The target is the phosphocarrier protein HPr from Anaerobiospirillum, a small protein that relays phosphate in bacterial sugar uptake; the sequence used here may be one domain of it. The binder is an 82-residue minibinder built from helices. No structure or binding result described here comes from the laboratory: all of them are computed, and none has been measured.

Target sequence: MIEVTYKLTDPRGMHARPAGQLVKVLSGFKSSVQLGSGANRVDGKRLLAVMKLAMQQGDDLTLVFEGEDEAEAAKTAEEFLKQNL

Starting binder sequence: SNSVKVDPEIRKLLDELLEELEKISDNPDDIEDIRYLFNFADDADDILEVIEWVAKKKPLYRRILRKYFRIIKKVVERKRNQ

Predicted starting complex, target first:
Amino acid sequence: MIEVTYKLTDPRGMHARPAGQLVKVLSGFKSSVQLGSGANRVDGKRLLAVMKLAMQQGDDLTLVFEGEDEAEAAKTAEEFLKQNL
Amino acid sequence: SNSVKVDPEIRKLLDELLEELEKISDNPDDIEDIRYLFNFADDADDILEVIEWVAKKKPLYRRILRKYFRIIKKVVERKRNQ
């Protein structure tokens, strides 16, 4: 199990296009991923669930990875976030 | 997703829906976001969920979105009974 925390920098927060791109990245891994803020976590492979979190610029996004490829999934997700959100 | 698995009749209704929203919207980011969400959807149930969620969050679009929700829901139900 790997947990990543990332502070959103995009002025529009977790808006549709970068959220969809993130979901596609996460969906490429076998590991499960829970994504959210505090206790409010959703399946990170479900775009509308991610959108419903309504995360804004400056919010701390938490991703919890669990599976055979969890290390690669966490690394790839963090790189994506730094470049796009 | 790379493919849209939604019936052509429903896709035509989504195009009409987006055209009506564009006529009243003052924020092109909203229209592009909604279009992206429709294109990402895997099936008609996802489409209906997107419409419902946007209608809740965006009062300006609510009447138009609820109109199309009812129309699309009827198409979905009709096709399930075939």
């Amino acid at each position: 199990m790997i947990e990543v925390t990332y502070k959103l920098t995009d002025p529009r927060g977790m808006h549709a296009r970068p959220a969809g791109q993130l979901v596609k990245v996460l969906s490429g891994f076998k590991s499960s991923v829970q994504l959210g803020s505090g206790a409010n976590r959703v399946d990170g492979k479900r775009l509308l669930a991610v959108m419903k979190l309504a995360m804004q610029q400056g919010d701390d996004l938490t991703l919890v990875f669990e599976g055979e490829d969890e290390a690669e999934a966490a690394k790839t997700a963090e790189e994506f976030l730094k470049q796009n959100l | 997703s790379n493919s849209v698995k939604v019936d052509p009749e429903i896709r035509k209704l989504l195009d009409e829906l987006l055209e009506e929203l564009e006529k009243i919207s003052d924020n092109p980011d909203d229209i592009e976001d909604i279009r992206y969400l429709f294109n990402f959807a895997d099936d008609a149930d996802d489409i209906l969920e997107v419409i419902e969620w946007v209608a809740k969050k965006k009062p300006l679009y609510r009447r138009i979105l609820r109109k199309y929700f009812r129309i699309i829901k009827k198409v979905v139900e009709r096709k399930r009974n075939q």

The starting design lays its helices 2 and 3 against two target helices and the loops beside them. On helix 2, the binder's Asp29 and Asp33 form salt bridges with the target's Arg12, while Tyr36, Leu37 and Phe40 cover a largely nonpolar surface around the target's Ala16, Gly20 and Leu47. On helix 3, the binder's Glu49 pairs with the target's Lys52 and rests on Leu48, and Trp53 lies across Leu48, Met51 and Lys52. This design is the first parent sequence.

The first step combines Leu37Ile and Asp46Asn. In the parent sequence, the binder's Leu37 packs against the target's Ala16 and Leu47, and Asp46 only grazes Arg46. The pair is far inferior by the score, and the parent sequence stays. The model settles on no reliable placement, so there are no new contacts to read and the cause remains open.

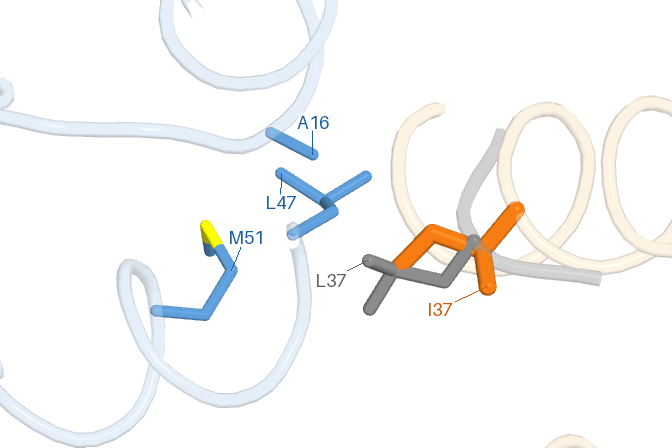
Leu37Ile laid onto the parent's pose, with the old side chain gray, the new one orange and the target's Ala16, Leu47 and Met51 blue. Here and below, any dashes link polar atoms that lie close in one sampled model; the discussion ignores those that don't recur across predictions.

Next come Tyr36Ser and Glu49Asp. The binder's Tyr36 covers the target's Ala16, Arg17, Gly20 and Leu47; Glu49 touches Leu48 and pairs with Lys52. By the score the double variant is inferior, and it is not carried forward. Ser36 keeps only Ala16 and Arg17, and Asp49 loses the salt bridge. Both new side chains are shorter, which probably explains the lost reach.

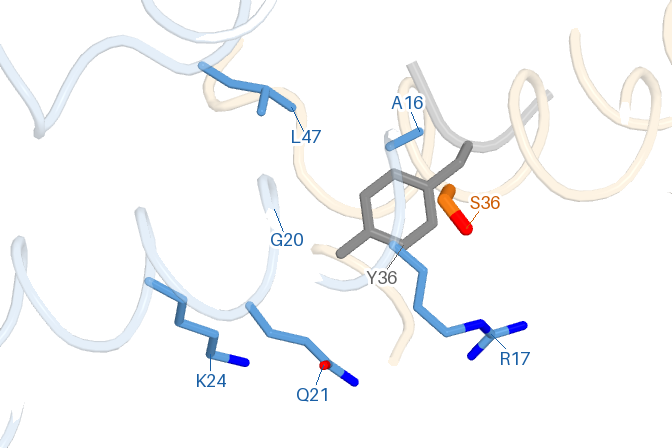
Tyr36Ser beside the target's Ala16, Arg17, Gly20, Gln21, Lys24 and Leu47.

The following step returns to position 37 with Leu37Met, joined by Val54Thr. Leu37 sits on the target's Ala16 and Leu47, while Val54, on helix 3, has no lasting contact with the target. This variant is superior by the score and becomes the parent sequence. Met37 lightly touches Ala16, Leu47 and Met51, and the binder's Glu32 gains a salt bridge with the target's Arg17. That added charge pairing may help, though the two substitutions cannot be separated.

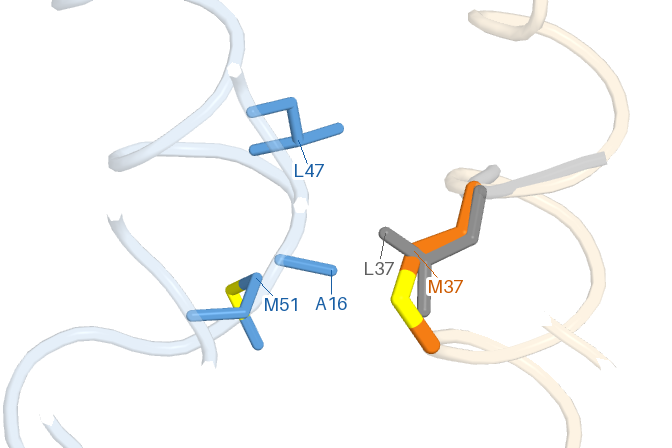
Leu37Met beside the target's Ala16, Leu47 and Met51.

Three substitutions now enter together: Tyr36Phe, Met37Glu and Glu49Tyr. They alter the aromatic cover over the target's Ala16 and Arg17, the light contact with Leu47 and Met51, and the salt bridge to Lys52. The result is far inferior to the parent sequence, which is kept. No dependable pose emerges. A likely contributor is Glu37, which would bring a charge to a nonpolar patch.

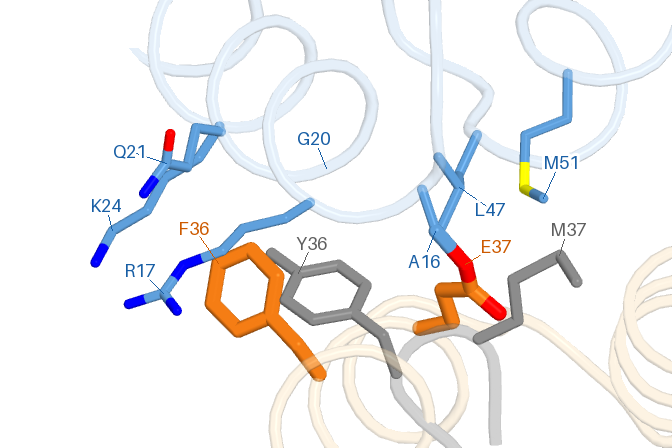
Tyr36Phe and Met37Glu beside the target's Ala16, Arg17, Gly20, Gln21, Lys24, Leu47 and Met51.

The next set is Asn2His, Asp29Leu and Phe40Ile. Asn2 lies in a loop away from the target, Asp29 pairs with the target's Arg12, and Phe40 packs on Gly20, Val23, Lys24 and Leu47. Scored against the parent sequence, the set is far inferior and is dropped. The predicted placement is again unreliable. Leucine cannot offer Arg12 a negative charge, which may be part of the loss.

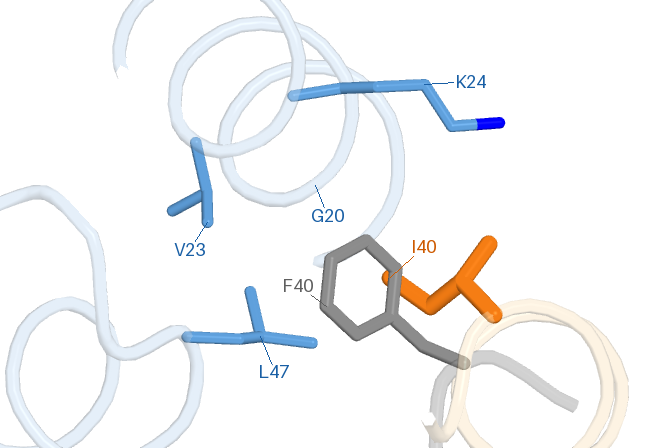
Phe40Ile beside the target's Gly20, Val23, Lys24 and Leu47.

Phe40Asn, Glu49Lys and Lys57Arg follow. The binder's Phe40 and Glu49 hold the contacts already described, with Glu49 paired to the target's Lys52; Lys57 touches nothing on the target. The score places this variant far below the parent sequence, which remains. The model finds no trustworthy pose. Lys49 would set one positive charge near another at Lys52, a plausible source of trouble.

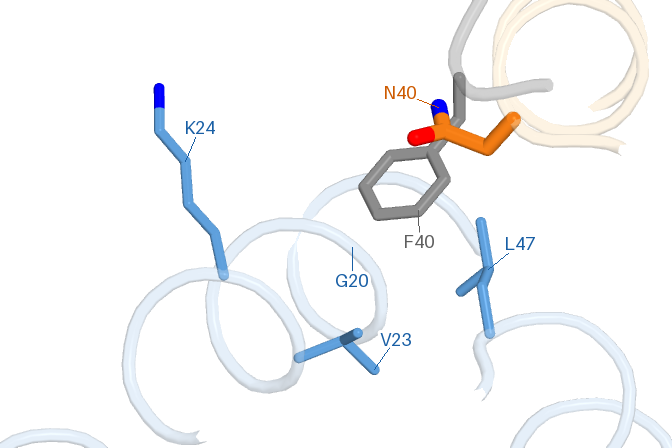
Phe40Asn beside the target's Gly20, Val23, Lys24 and Leu47.

In the next step Glu32Met, Phe40Val and Lys57Arg are made together. The binder's Glu32 pairs with the target's Arg17, Phe40 packs on Gly20, Val23, Lys24 and Leu47, and Lys57 is out of contact. The variant is far inferior, so the parent sequence is unchanged. With no confident placement, contacts cannot be compared, but methionine does give up the charge facing Arg17, and valine is smaller than phenylalanine.

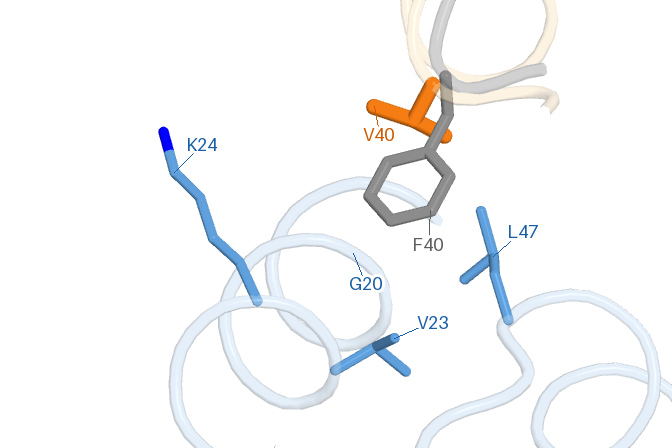
Phe40Val beside the target's Gly20, Val23, Lys24 and Leu47.

Glu32Met and Lys57Arg appear again, this time with Tyr36Met. Tyr36 packs on the target's Ala16, Arg17, Gly20 and Leu47, and Glu32 still pairs with Arg17. Here too the score is far inferior, and the parent sequence holds. The pose is unresolved. Losing the negative charge beside Arg17 is one probable cause, but Tyr36Met cannot be judged apart from it.

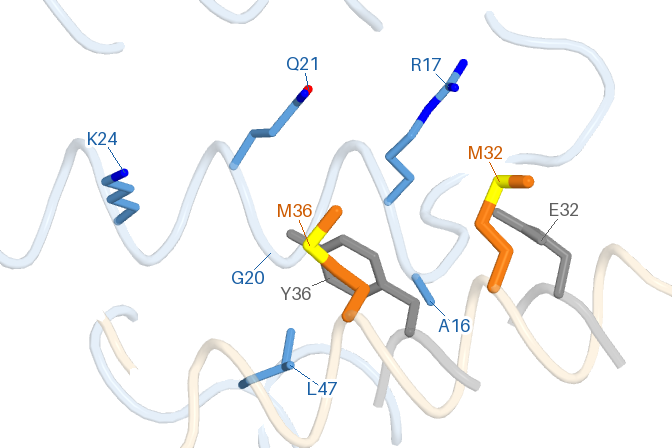
Tyr36Met and Glu32Met beside the target's Ala16, Arg17, Gly20, Gln21, Lys24 and Leu47.

The next three substitutions are Leu14Ala, Phe40Tyr and Ala41Leu. Leu14, on helix 1, and Ala41, in the loop after helix 2, make no lasting target contact; Phe40 packs on the target's Gly20, Val23, Lys24 and Leu47. Together they are superior by the score and form the new parent sequence. Tyr40 keeps all of those contacts except Val23, and Leu41 now reaches Leu48, as do the binder's Asp46 and Val50, although Trp53 leaves it. The larger nonpolar side chain at 41 probably adds to the buried surface.

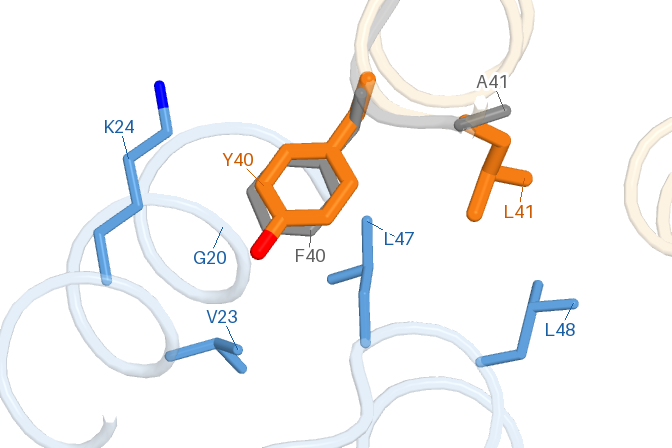
Phe40Tyr and Ala41Leu beside the target's Gly20, Val23, Lys24, Leu47 and Leu48.

Asn39Ile, Val50Phe and Phe69Tyr come next. Only Val50 touches the target, at Leu48; Asn39 and Phe69 make no lasting contact. The trio is superior to the parent sequence and replaces it. Phe50 still packs on Leu48, presumably with more nonpolar surface. Elsewhere, the binder's Met37 settles firmly on Ala16 and Leu47, while Tyr40 gives up Lys24 and Leu47 and takes up Gln21. Which substitution matters most is unknown.

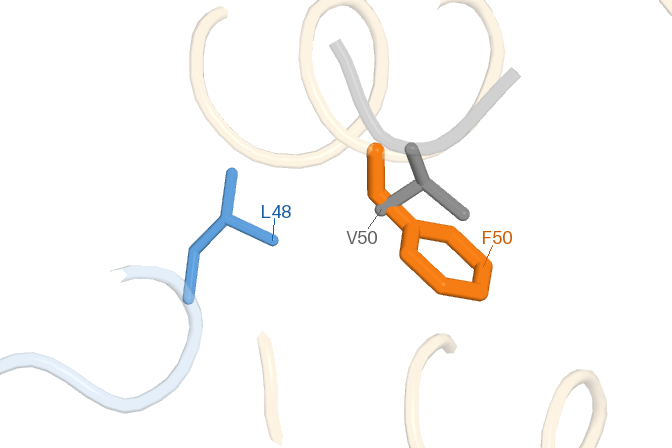
Val50Phe beside the target's Leu48.

The next step joins Asp29Ile, Glu32Asp and Phe50Leu. In the current parent sequence, Asp29 both pairs with the target's Arg12 and hydrogen-bonds to it through the binder's backbone; Glu32 grazes Arg12 and Arg17, and Phe50 packs on Leu48. The variant is far inferior and is set aside. Leu50 keeps its contact, but Ile29 only brushes Arg12 and Asp32 no longer reaches Arg17. The missing charge at 29 is the likeliest weakness.

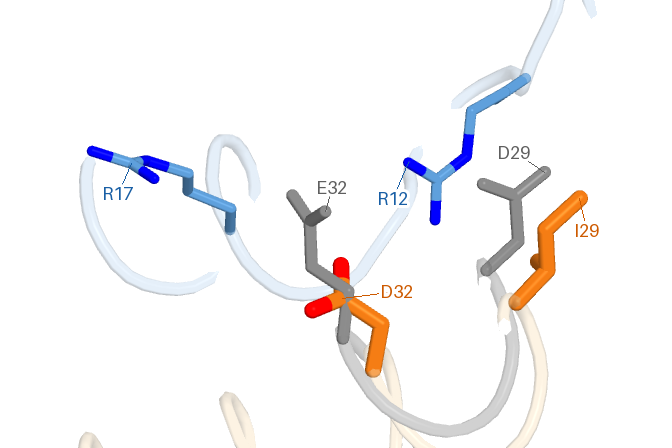
Asp29Ile and Glu32Asp beside the target's Arg12 and Arg17.

Tyr40Phe, Leu41Lys and Asp46Glu are tried next. Tyr40 packs on the target's Gly20 and Gln21, Leu41 on Leu47, and Asp46 forms a salt bridge with Arg46. By the score this set is far inferior, leaving the parent sequence in place. Phe40 even adds Arg17, and Lys41 still lies on Leu47, but Glu46 loses its salt bridge, and Met37 loses Met51. The lost charge pairing may weigh most.

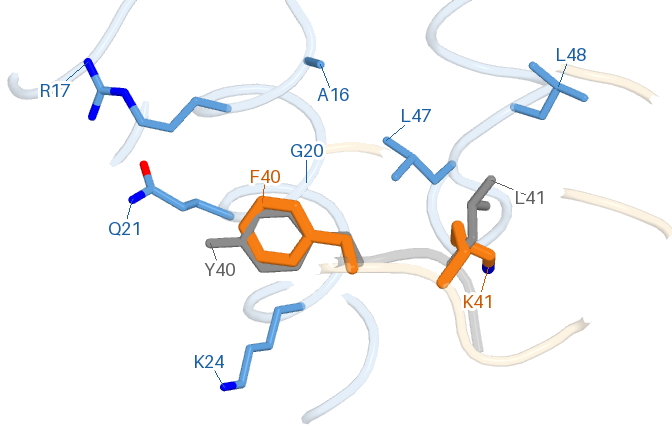
Tyr40Phe and Leu41Lys beside the target's Ala16, Arg17, Gly20, Gln21, Lys24, Leu47 and Leu48.

Ala14Leu and Tyr40Val form the next pair. Ala14 has no target contact; Tyr40 packs on the target's Gly20 and Gln21. The pair is inferior, and the parent sequence continues. Val40 merely brushes Leu47, the contacts of Leu41 with Leu47 and of Trp53 with Leu48 disappear, and Asp29 loses its backbone hydrogen bond to Arg12. Valine's smaller, nonaromatic side chain likely leaves the surface near Gly20 less covered.

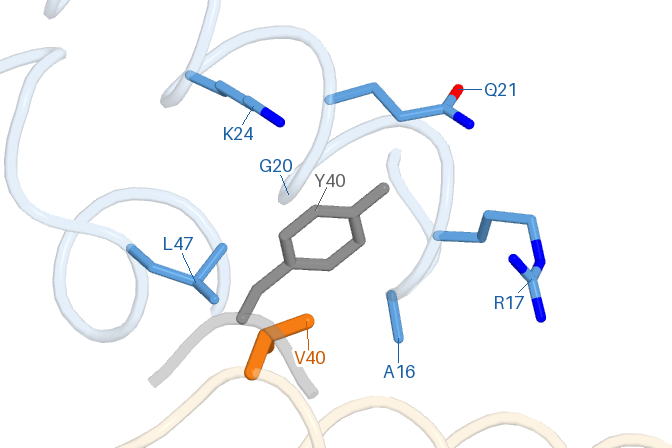
Tyr40Val beside the target's Ala16, Arg17, Gly20, Gln21, Lys24 and Leu47.

Then come Tyr36Glu, Met37Tyr and Leu41Met. Tyr36 packs on the target's Ala16 and Arg17 and hydrogen-bonds to Arg17; Met37 packs on Ala16, Leu47 and Met51, and Leu41 on Leu47. The outcome is far inferior, with no change of parent sequence. Tyr37 retains every contact of Met37, but Glu36 keeps only Ala16, and Asp29 loses its salt bridge to Arg12. Replacing an aromatic ring with a charged chain probably costs nonpolar cover at 36.

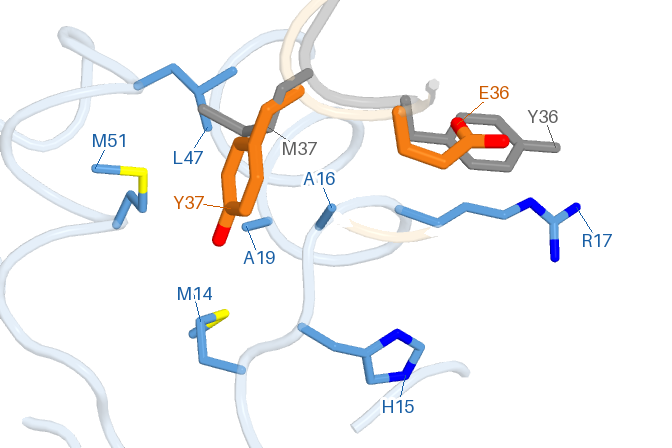
Met37Tyr and Tyr36Glu beside the target's Met14, His15, Ala16, Arg17, Ala19, Leu47 and Met51.

The next pair, Asp29Glu and Asp46Gly, concerns two acidic residues, one paired with the target's Arg12 and the other with its Arg46. The score is far inferior, and neither substitution is kept. Glu29 preserves the salt bridge and packing but not the backbone hydrogen bond, while Gly46 only grazes Leu48. Glycine has no charge to offer Arg46, a probable part of the loss.

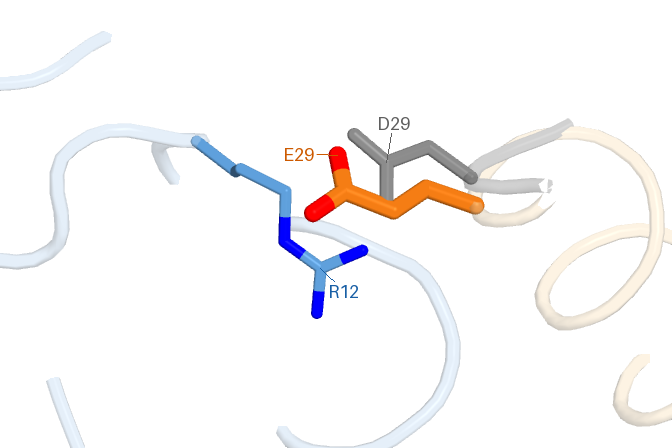
Asp29Glu beside the target's Arg12.

Asp33Met and Met37Tyr follow. Asp33 pairs with the target's Arg12 and packs on Ala16; Met37 packs on Ala16, Leu47 and Met51. The double variant is far inferior, and the parent sequence survives. Both new residues keep the nonpolar contacts, yet Arg12 loses its pairing with position 33 and all its contacts with Asp29. Removing a negative charge beside Arg12 is the plausible reason.

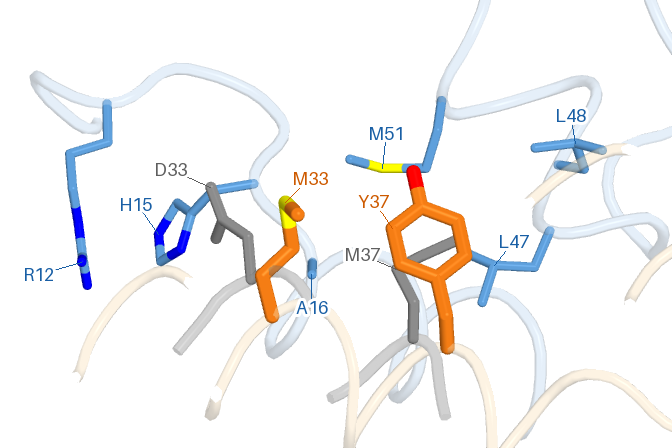
Met37Tyr and Asp33Met beside the target's Arg12, His15, Ala16, Leu47, Leu48 and Met51.

The next step brings Tyr40His, Leu41Phe and Phe50Trp. Their parent residues pack on the target's Gly20 and Gln21, on Leu47, and on Leu48, respectively. The trio is far inferior and goes no further. Phe41 and Trp50 both rest on Leu48, but His40 barely meets Leu47. Histidine's smaller, more polar ring may serve poorly here.

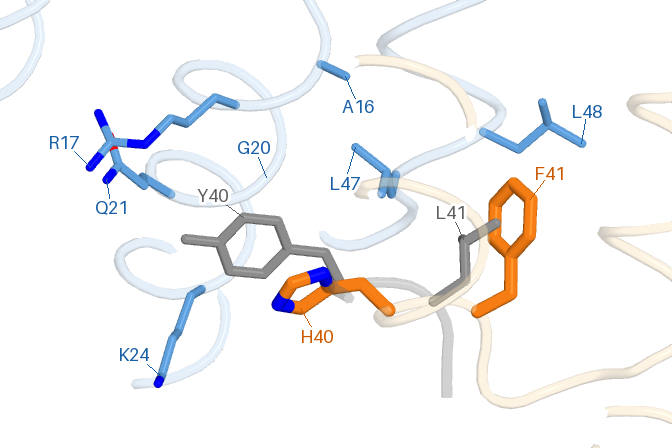
Tyr40His and Leu41Phe beside the target's Ala16, Arg17, Gly20, Gln21, Lys24, Leu47 and Leu48.

Tyr40His is then paired with Met37Phe. Met37 spans the target's Ala16, Leu47 and Met51, and Tyr40 covers Gly20 and Gln21. Once more the variant is far inferior, and the parent sequence stands. No dependable pose is found, so the contacts do not show which change does the harm.

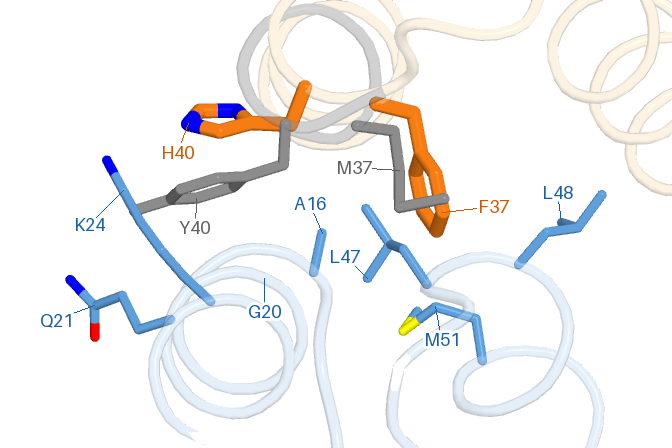
Met37Phe and Tyr40His beside the target's Ala16, Gly20, Gln21, Lys24, Leu47, Leu48 and Met51.

Met37Ala, Tyr40Trp and Leu41Phe make up the next set. They replace the same contacts with the target's Ala16, Leu47 and Met51, with Gly20 and Gln21, and with Leu47. The set is far inferior to the parent sequence. Trp40 packs on Gly20, Val23, Lys24 and Leu47, and Phe41 on Leu47 and Leu48, but Ala37 touches nothing. Alanine is probably too small to fill the space methionine leaves.

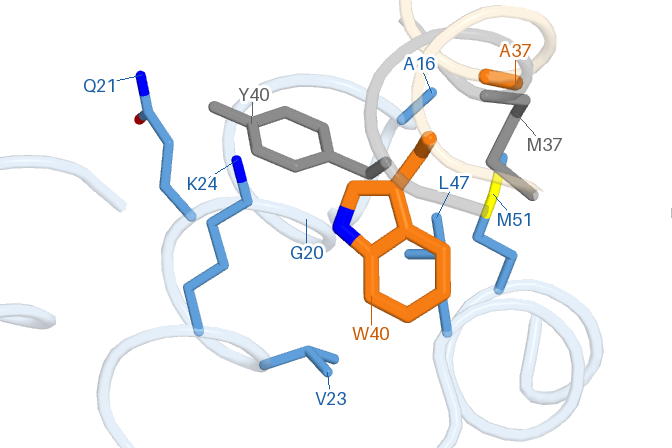
Tyr40Trp and Met37Ala beside the target's Ala16, Gly20, Gln21, Val23, Lys24, Leu47 and Met51.

The parent sequence that stands at the end, set by the Asn39Ile, Val50Phe and Phe69Tyr step, is the best overall and is far superior to the starting design by the score.

Final binder sequence: SNSVKVDPEIRKLADELLEELEKISDNPDDIEDIRYMFIYLDDADDILEFIEWTAKKKPLYRRILRKYYRIIKKVVERKRNQ

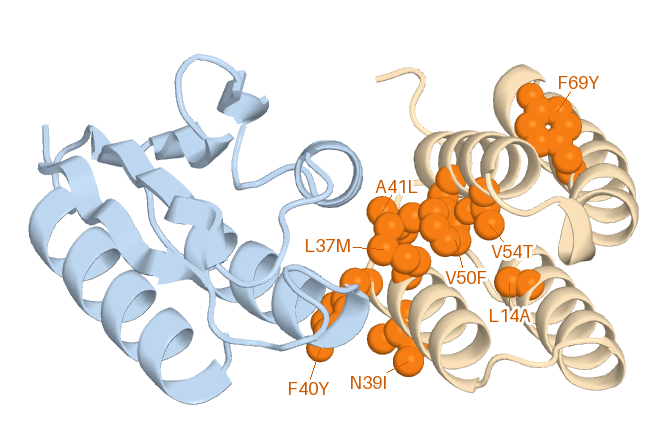
The whole final complex, with the target pale blue, the binder pale orange and the side chains that differ from the start as orange spheres.

What, then, do the predictions favor against this target? Every step changes at least two residues, so these lessons describe patterns, not isolated effects. The target's Arg12 calls for negative charge: the binder's Asp29 and Asp33 supply it, and every set that replaces either one is inferior, even when glutamate keeps the salt bridge at 29. Acidic residues also suit Arg46 and Lys52, where Asp46 and Glu49 form salt bridges.

Around the target's Ala16, Gly20 and Leu47, the predictions favor nonpolar and aromatic cover. Tyrosine holds positions 36 and 40, and methionine holds 37, where isoleucine, phenylalanine, tyrosine, alanine and glutamate all occur in far inferior sets. Leucine at 41 and phenylalanine at 50 extend the cover to Leu47 and Leu48, and Trp53, never varied, adds Met51 and Lys52. The choices to avoid are lost acids opposite the target's basic residues, a positive charge near Lys52, and small or charged side chains on the nonpolar patch. More contact alone is no guarantee, since Trp40 gains contacts within a set that is still far inferior.